Scientist: The target is an Actinomycetota protein containing a tyrosine-specific protein phosphatase domain. Its site is mostly loops, with some helix and strand, and the binder is a 64-residue minibinder.

Target sequence: MSATNLLIHHLTLMTTSTKENYMYPQLFSMIAPNLFQGGTDDLDVIHLPVTNNRKRTDLPFDSIVTMYAWARPADWNVQEFRYGVPDASITDIDLTRLREAVEFAYSRWKSGDRVLIRCQAGLNRSGLVTALLLIKDGHSPESAISMIRSGRGDDALFNTSFTDWLIAEAQTFLNTSPSQKAA

Starting design: MKKLSEMKSFEKGQVGKYAIKVIKPDPDDEPAPTWVQIENMETDEVVTMEAEDADPVIEELKKL

Co-folded model of the target and the binder:
């Protein structure tokens, strides 16, 4: 490694360490085994600015759902599903696309992947999808919301449009599929 | 390799030893950047940039 490359590497490590030394919200949190919820930032610690295409064992996640369209893409070898939505009303969300995101994440999670569900702040949009995964896995909506808040903090899922919908509609949403309607 | 503007999201192209992947927002999403990832297939090094920045980089790679 050249002297220039050693310097770049050192500066990258110092920047990462400096960010870790400050008291500010964690970028991501584990909600259940192999299931993580998080946000994004300009220094996104899951994406190095100039990287080696790292071995899979060096990456923190195998699969990512990204609910924030401006997020930098996942590393080259990470499986990513992207569907950017506003953090507003559930009526602004295409339920067909939401179902695709949930199906992508659930199948990867149950196959043993470390799965990150992310949005901008890591609170509402990522919480919506994470909650749906937990409900699909057998948790009540109330238990799913509680698990997310235990992991991300009391402000997670403060969007009442999302939590009201989760309580009232999530199980029906998860039980409904295009093929089930025909039956 | 076709132009970046003509590539679909997650589509890969190639210029010499460099693999190129484009990541675009869904047509129904809010306007957001198109991203480009460039891998040096000999070293496995990857850089990520917005498509606007990628065009001149790709033109330089074509000269190699």
């Amino acid at each position: 490694m050249s002297a220039t490359n050693l310097l770049i590497h050192h500066l990258t490590l110092m920047t990462t360490s400096t960010k870790e030394n400050y008291m500010y919200p964690q970028l991501f949190s584990m909600i259940a085994p192999n299931l993580f919820q998080g946000g994004t930032d300009d220094l996104d610690v899951i994406h190095l600015p100039v990287t080696n295409n790292r071995k899979r064992t060096d990456l923190p996640f195998d699969s990512i759902v990204t609910m924030y369209a401006w997020a930098r893409p996942a590393d080259w070898n990470v499986q990513e599903f992207r569907y950017g939505v506003p953090d507003a009303s559930i009526t602004d969300i295409d339920l067909t696309r939401l179902r695709e995101a949930v199906e992508f994440a659930y199948s990867r999670w149950k196959s043993g992947d470390r799965v990150l569900i992310r949005c901008q702040a890591g609170l509402n949009r990522s919480g919506l999808v994470t909650a749906l995964l937990l409900i699909k896995d057998g948790h009540s909506p109330e238990s799913a919301i509680s698990m997310i808040r235990s992991g991300r903090g009391d402000d997670a899922l403060f969007n009442t449009s999302f939590t009201d919908w989760l309580i009232a509609e999530a199980q029906t949403f998860l039980n409904t599929s295009p093929s089930q309607k025909a039956a | 390799m076709k132009k970046l503007s003509e590539m679909k999201s997650f589509e890969k192209g190639q210029v010499g030893k460099y693999a190129i992947k484009v990541i675009k927002p869904d047509p129904d999403d809010e306007p957001a950047p198109t991203w480009v990832q460039i891998e040096n297939m000999e070293t496995d090094e990857v850089v990520t940039m917005e498509a606007e920045d990628a065009d001149p980089v790709i033109e330089e790679l074509k000269k190699l």

Colleague: The structures are modelled, so every effect on binding is computed rather than measured. Each step edits the best design so far, the parent.

Scientist: Binder W35, in strand 3, rests on target R72 and P73. Does W35Y favour or disfavour binding?

Colleague: It is predicted to disfavour binding, so the parent stays. No reliable pose emerges, but the smaller ring may cover those residues less well.

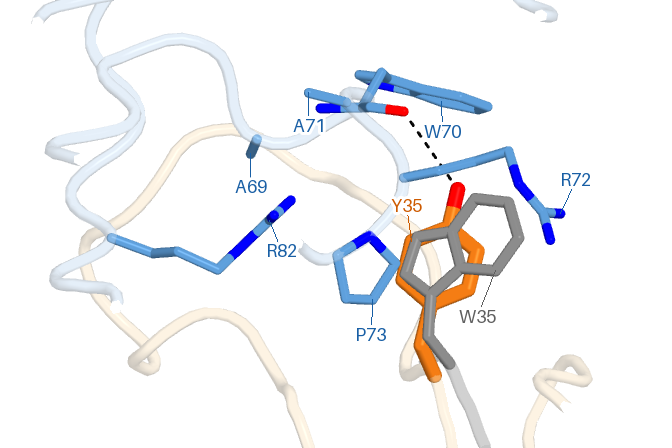
W35Y beside target R72 and P73, with the old side chain gray, the new one orange and target residues blue. Only one of the repeated predictions is pictured each time, with dashes for its possible hydrogen bonds; only those that persist from model to model count as bonds in the text.

Scientist: Binder V47, in strand 4, grazes target V50. What does V47I do to the strength of the complex?

Colleague: Nothing notable is predicted, and valine stays. The pose shifts, but isoleucine still only brushes V50, so its extra carbon seems to add little.

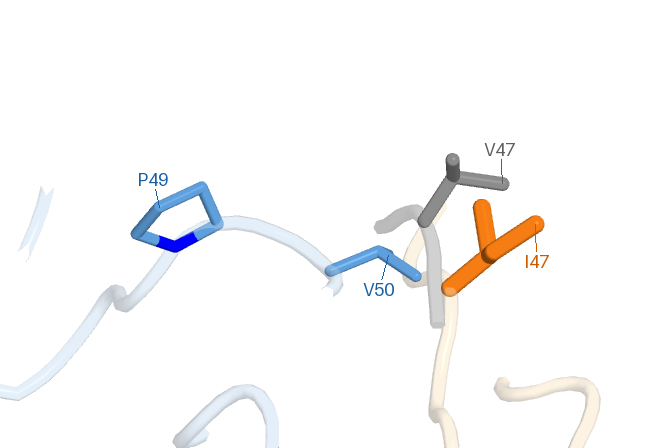
V47I near target P49 and V50.

Scientist: Binder D26 forms a salt bridge with target R97, Q37 hydrogen-bonds to target A74's backbone and touches W76, and D44 pairs backbones with target N53. Does D26P/Q37S/D44T sacrifice binding strength?

Colleague: Yes, much predicted strength is sacrificed, and the edits are dropped. The variant has no dependable pose. Proline removes a charge and serine shortens the reach, but neither can be singled out.

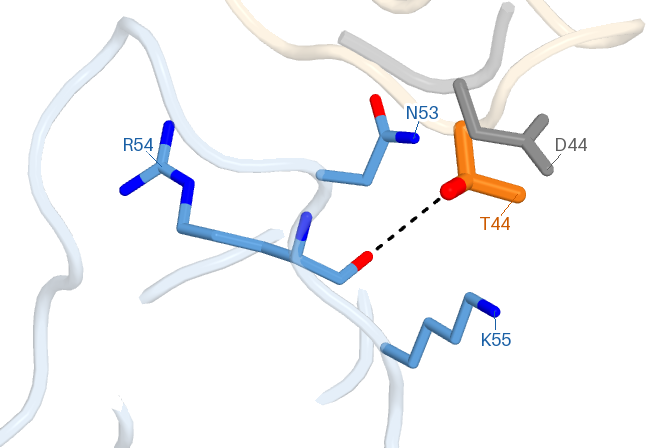
D44T near target N53, R54 and K55.

Scientist: Binder V46, in strand 4, bonds through its backbone to target T51 and lies against N53 and W76. Is V46Y favourable or unfavourable?

Colleague: Neither, by prediction, so the parent stands. In a shifted pose, tyrosine hydrogen-bonds to target D75 and keeps W76, perhaps offsetting the lost T51 and N53 contacts.

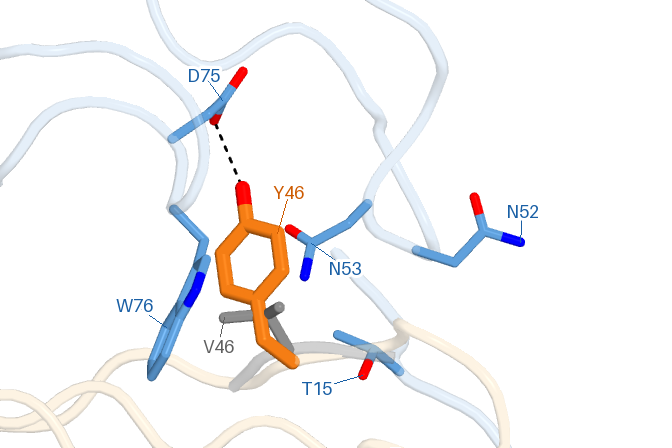
V46Y near target D75 and W76, with the old binder laid onto the new pose.

Scientist: Next door, binder E45 touches target N52. How does E45F affect the strength of the complex?

Colleague: It weakens the modelled complex and is discarded. Without a trustworthy pose, I can only suggest that a phenyl ring suits this polar loop poorly.

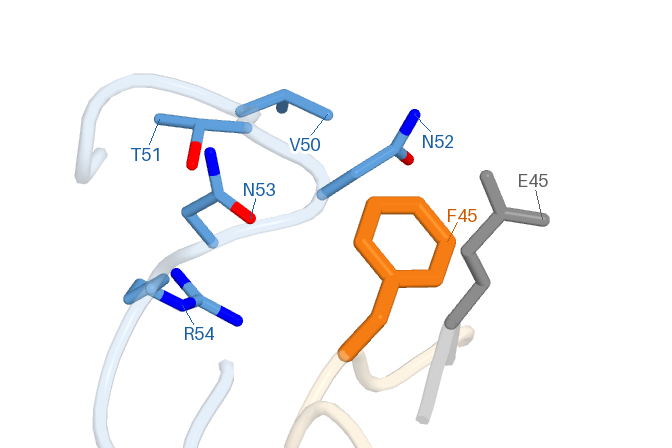
E45F near target T51, N52 and N53.

Scientist: Binder A32 sits against target A69 and W70, while binder E45 and V46 line target T51 to N53. Does A32K/E45F/V46N cost binding strength?

Colleague: Yes, the predicted cost is large, and the parent stays. No convincing pose forms. The loss exceeds that from E45F alone, suggesting that one or both other edits add harm.

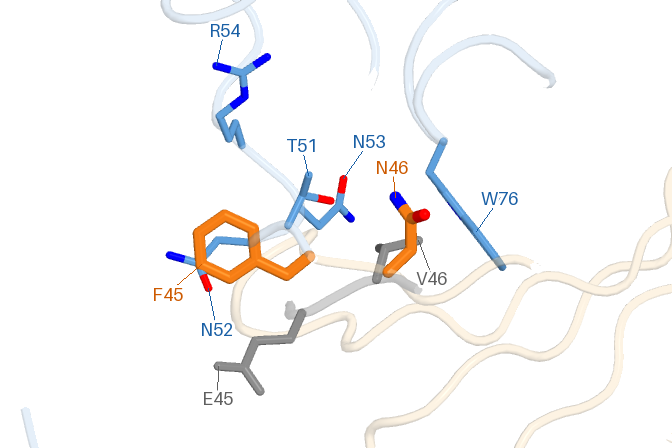
V46N and E45F near target N52, N53 and W76, with the variant laid onto the parent's pose.

Scientist: Binder D28, in a loop, has no steady target contact. Does D28K favour or disfavour binding?

Colleague: It favours predicted binding and becomes the parent. The pose shifts, lysine brushes target Y83 and D94, and binder V47 meets target L11. A positive charge probably suits the acidic D94 better than a negative one.

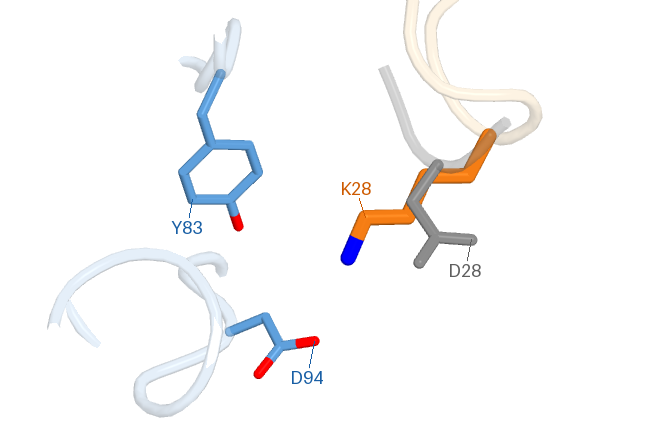
D28K near target Y83 and D94, with the old binder laid onto the new pose.

Scientist: Binder E60, in the helix, also lacks a steady partner. What does E60V do to the complex?

Colleague: It is predicted to weaken it, so glutamate stays. Valine finds no partner either, but the pose moves. Binder E39 gains a hydrogen bond to target W76, while binder I23 and V47 lose target R82 and L11, respectively. The effect looks indirect.

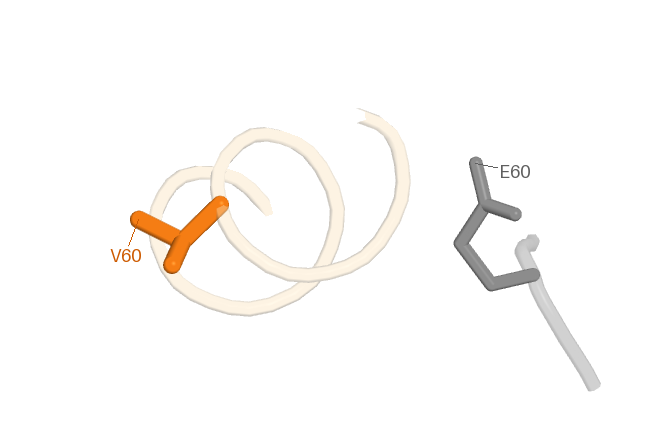
E60V, with no target residue close enough to draw.

Scientist: Binder K28 skims target Y83 and D94, W35 covers target R72 and P73, and E39 touches target W76. Does K28S/W35F/E39R sacrifice strength?

Colleague: Yes, computed strength falls, and none is kept. The binder sits differently, with serine skimming target Y83, D94 and R97, phenylalanine on target I46 and P73, and arginine on W76. Shrinking W35 may matter, as with W35Y, but two charges change too.

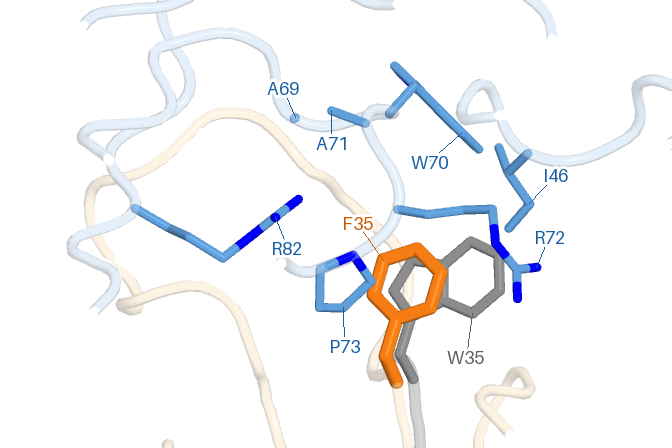
W35F near target I46, R72 and P73.

Scientist: Binder F10, in strand 1, lies against target E80 and R82. Is F10I favourable or unfavourable for binding?

Colleague: Strongly unfavourable in the prediction, so F10 stays. Isoleucine makes no steady contact, the pose shifts, and binder K12 loses target W76. The flat ring probably spans those long side chains where a shorter, branched residue cannot.

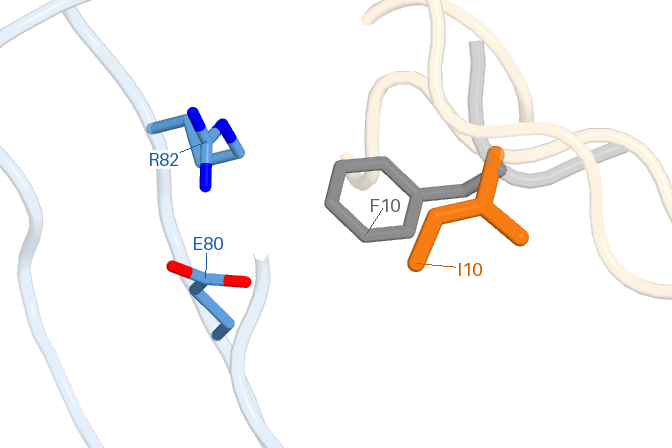
F10I near target E80 and R82.

Scientist: In the binder's loop, D29 touches target A69 and A32 touches target A69 and W70, while binder E39 meets target W76. What does D29L/A32G/E39L do to complex strength?

Colleague: It strengthens the modelled complex, and all three carry forward. L29 reaches target Y83, D94 and R97, G32 only grazes the old partners, and L39 keeps W76. Binder E30 gains target G84, though binder D26 loses its salt bridge. Leucine may suit the tryptophan ring better than glutamate, but the credit cannot be divided.

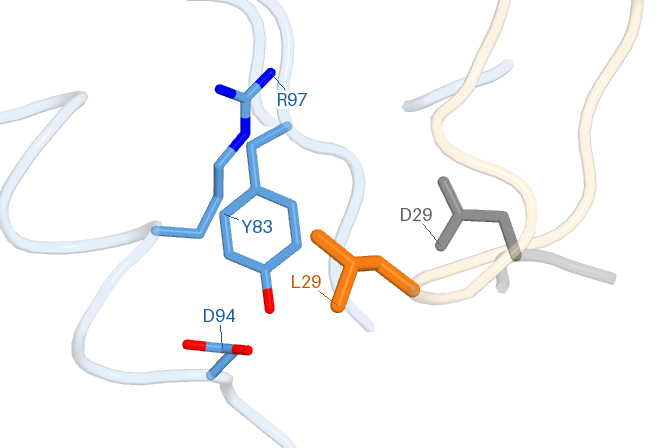
D29L near target Y83, D94 and R97, with the old binder laid onto the new pose.

Scientist: Binder V57, in the helix, makes no consistent target contact. Does V57L give up binding strength?

Colleague: Yes, a great deal by prediction, so valine stays. The pose shifts and leucine also lacks a steady partner. The contacts don't explain the loss.

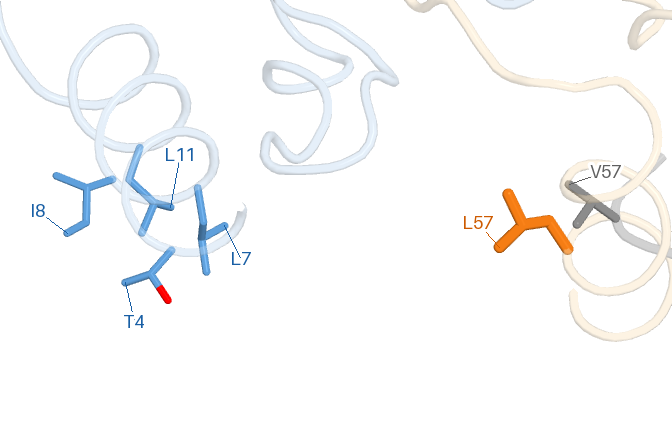
V57L near target T4, L7, I8 and L11.

Scientist: Binder T48, in strand 4, rests on target R72 and P73. Does T48Y favour or disfavour binding?

Colleague: It disfavours modelled binding and is dropped. Tyrosine keeps R72 but loses P73, perhaps because its ring is too bulky to settle against both.

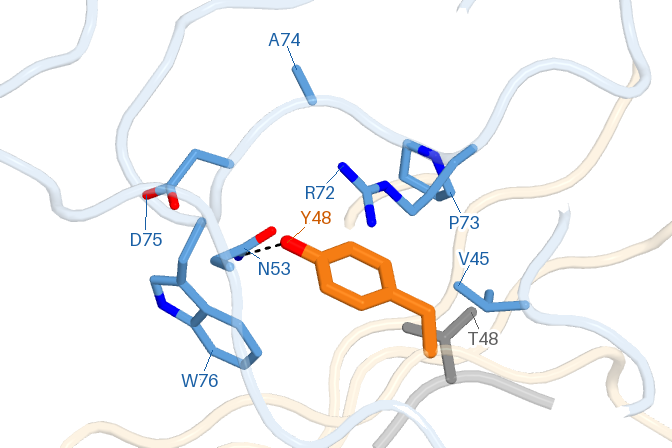
T48Y near target R72 and P73.

Scientist: Binder P31, in the loop, lightly touches target A69 and W70. What does P31S do to the complex?

Colleague: It is predicted to strengthen it, giving a new parent. The pose shifts, though serine touches the same residues just as lightly. Removing proline's backbone constraint may let the loop settle better.

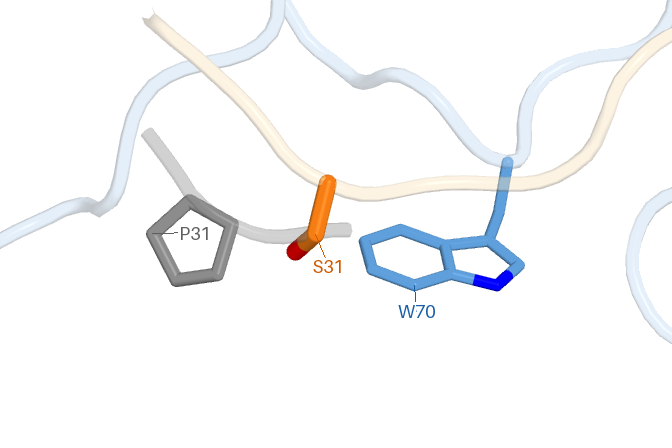
P31S near target W70.

Scientist: Binder L29 now leans on target D94 and R97. Does L29G sacrifice binding strength?

Colleague: No, predicted strength improves, and this becomes the parent. Glycine merely brushes target Y83 and G84. In the shifted pose, binder D26 meets Y83 and regains its R97 salt bridge, and binder K28 reaches D94, though binder E30 loses Y83 and a hydrogen bond to G84. Removing the side chain probably makes room for the charged pairs.

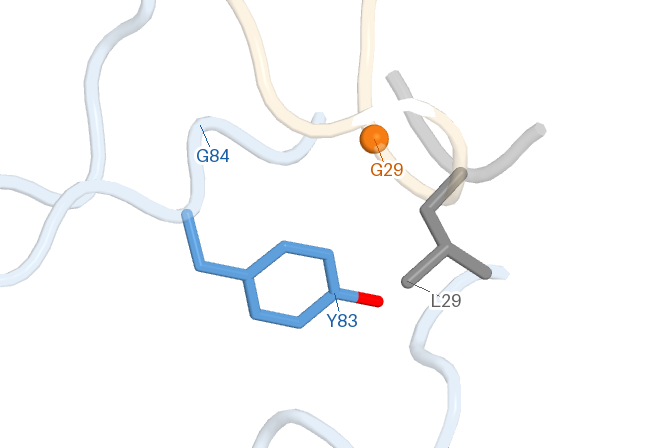
L29G near target Y83 and G84, with the old binder laid onto the new pose.

Scientist: With binder G29 just brushing target Y83 and G84, is G29V favourable or unfavourable?

Colleague: It disfavours predicted binding, so glycine stays. Valine contacts target Y83, D94 and R97, binder E30 recovers its lost contacts, and binder W35 gains target W70. But binder D26 loses Y83, and binder K28 loses its salt bridge with D94. Like leucine, valine seems to displace more useful neighbours.

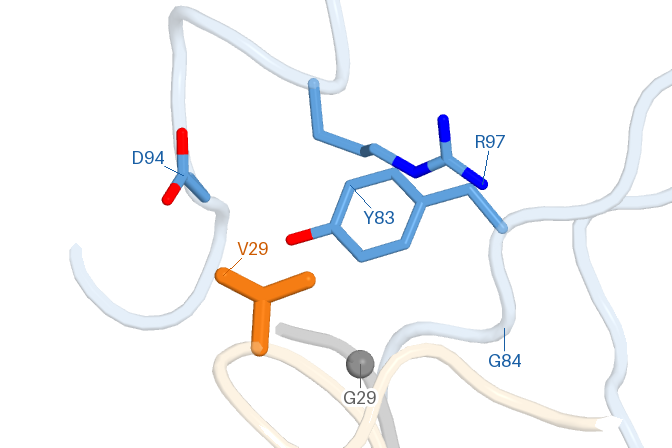
G29V near target Y83, D94 and R97.

Scientist: Binder K21, in strand 2, touches target W76 and hydrogen-bonds to its backbone. Binder D26 engages target Y83 and R97, and binder L39 touches W76. How does K21Y/D26Q/L39W affect complex strength?

Colleague: It greatly weakens the modelled complex, and the parent stands. Y21 has no steady contact, Q26 keeps only Y83, and W39 stays on W76. Binder K28 gains a backbone hydrogen bond to Y83, but binder F10 and K12 lose their partners. The lost hydrogen bond and salt bridge may both contribute, though no edit is isolated.

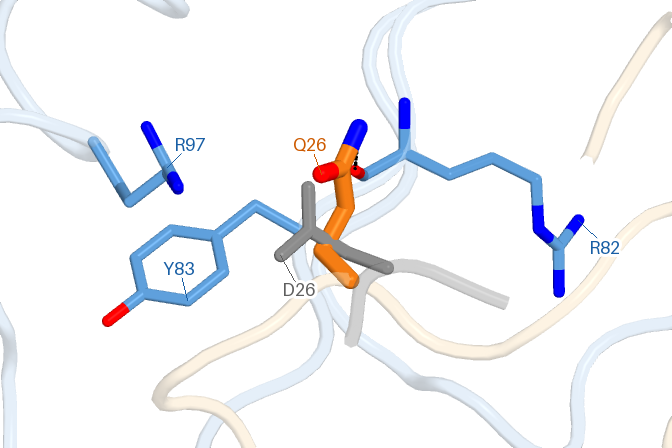
D26Q near target R82, Y83 and R97.

Scientist: Binder T48 still sits against target R72 and P73. Does T48E sacrifice strength?

Colleague: No, predicted strength is about preserved, and the parent stays. Glutamate keeps P73 and forms a salt bridge with R72, whose benefit may be offset by the cost of shedding water.

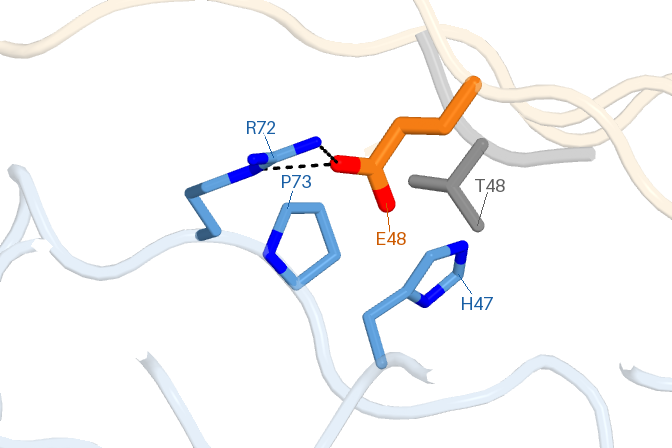
T48E near target H47, R72 and P73.

Scientist: Which design ranks highest overall?

Colleague: The one carrying D28K/D29G/P31S/A32G/E39L. It is predicted to bind far better than the start, with a confidently modelled interface.

Its sequence: MKKLSEMKSFEKGQVGKYAIKVIKPDPKGESGPTWVQILNMETDEVVTMEAEDADPVIEELKKL

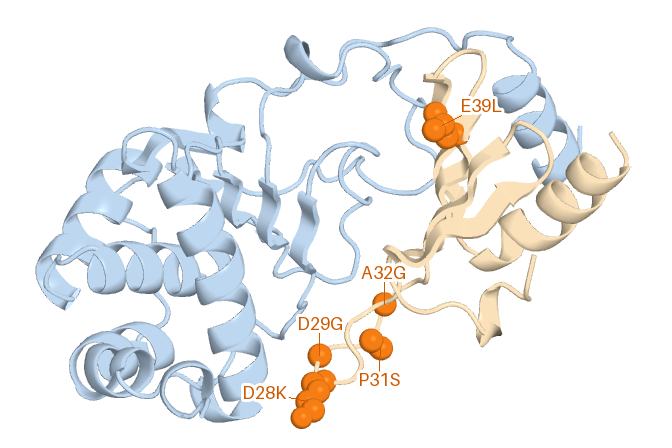
The whole final complex, with the target pale blue, the binder pale orange and side chains that differ from the start as orange spheres.

Scientist: What does this target want from a binder?

Colleague: The predictions favour aromatic anchors on the binder's strands: F10 against target E80 and R82, and W35 against target R72 and P73. Target W76 is surrounded by binder K12, A19, K21, Q37, L39 and V46, with K21 and Q37 also hydrogen-bonding to the target backbone. Binder I38, V47, M49, P56, V57 and E60 meet the target helix from T4 to L11.

In the binder's loop, they favour complementary charges, D26 for target R97 and K28 for target D94, with glycine at 29 and serine over proline at 31. They tolerate tyrosine at 46, isoleucine at 47 and glutamate at 48 without gain. They disfavour shrinking the aromatic anchors, crowding position 29, placing rings at 45 or 48, and the helix edits V57L and E60V.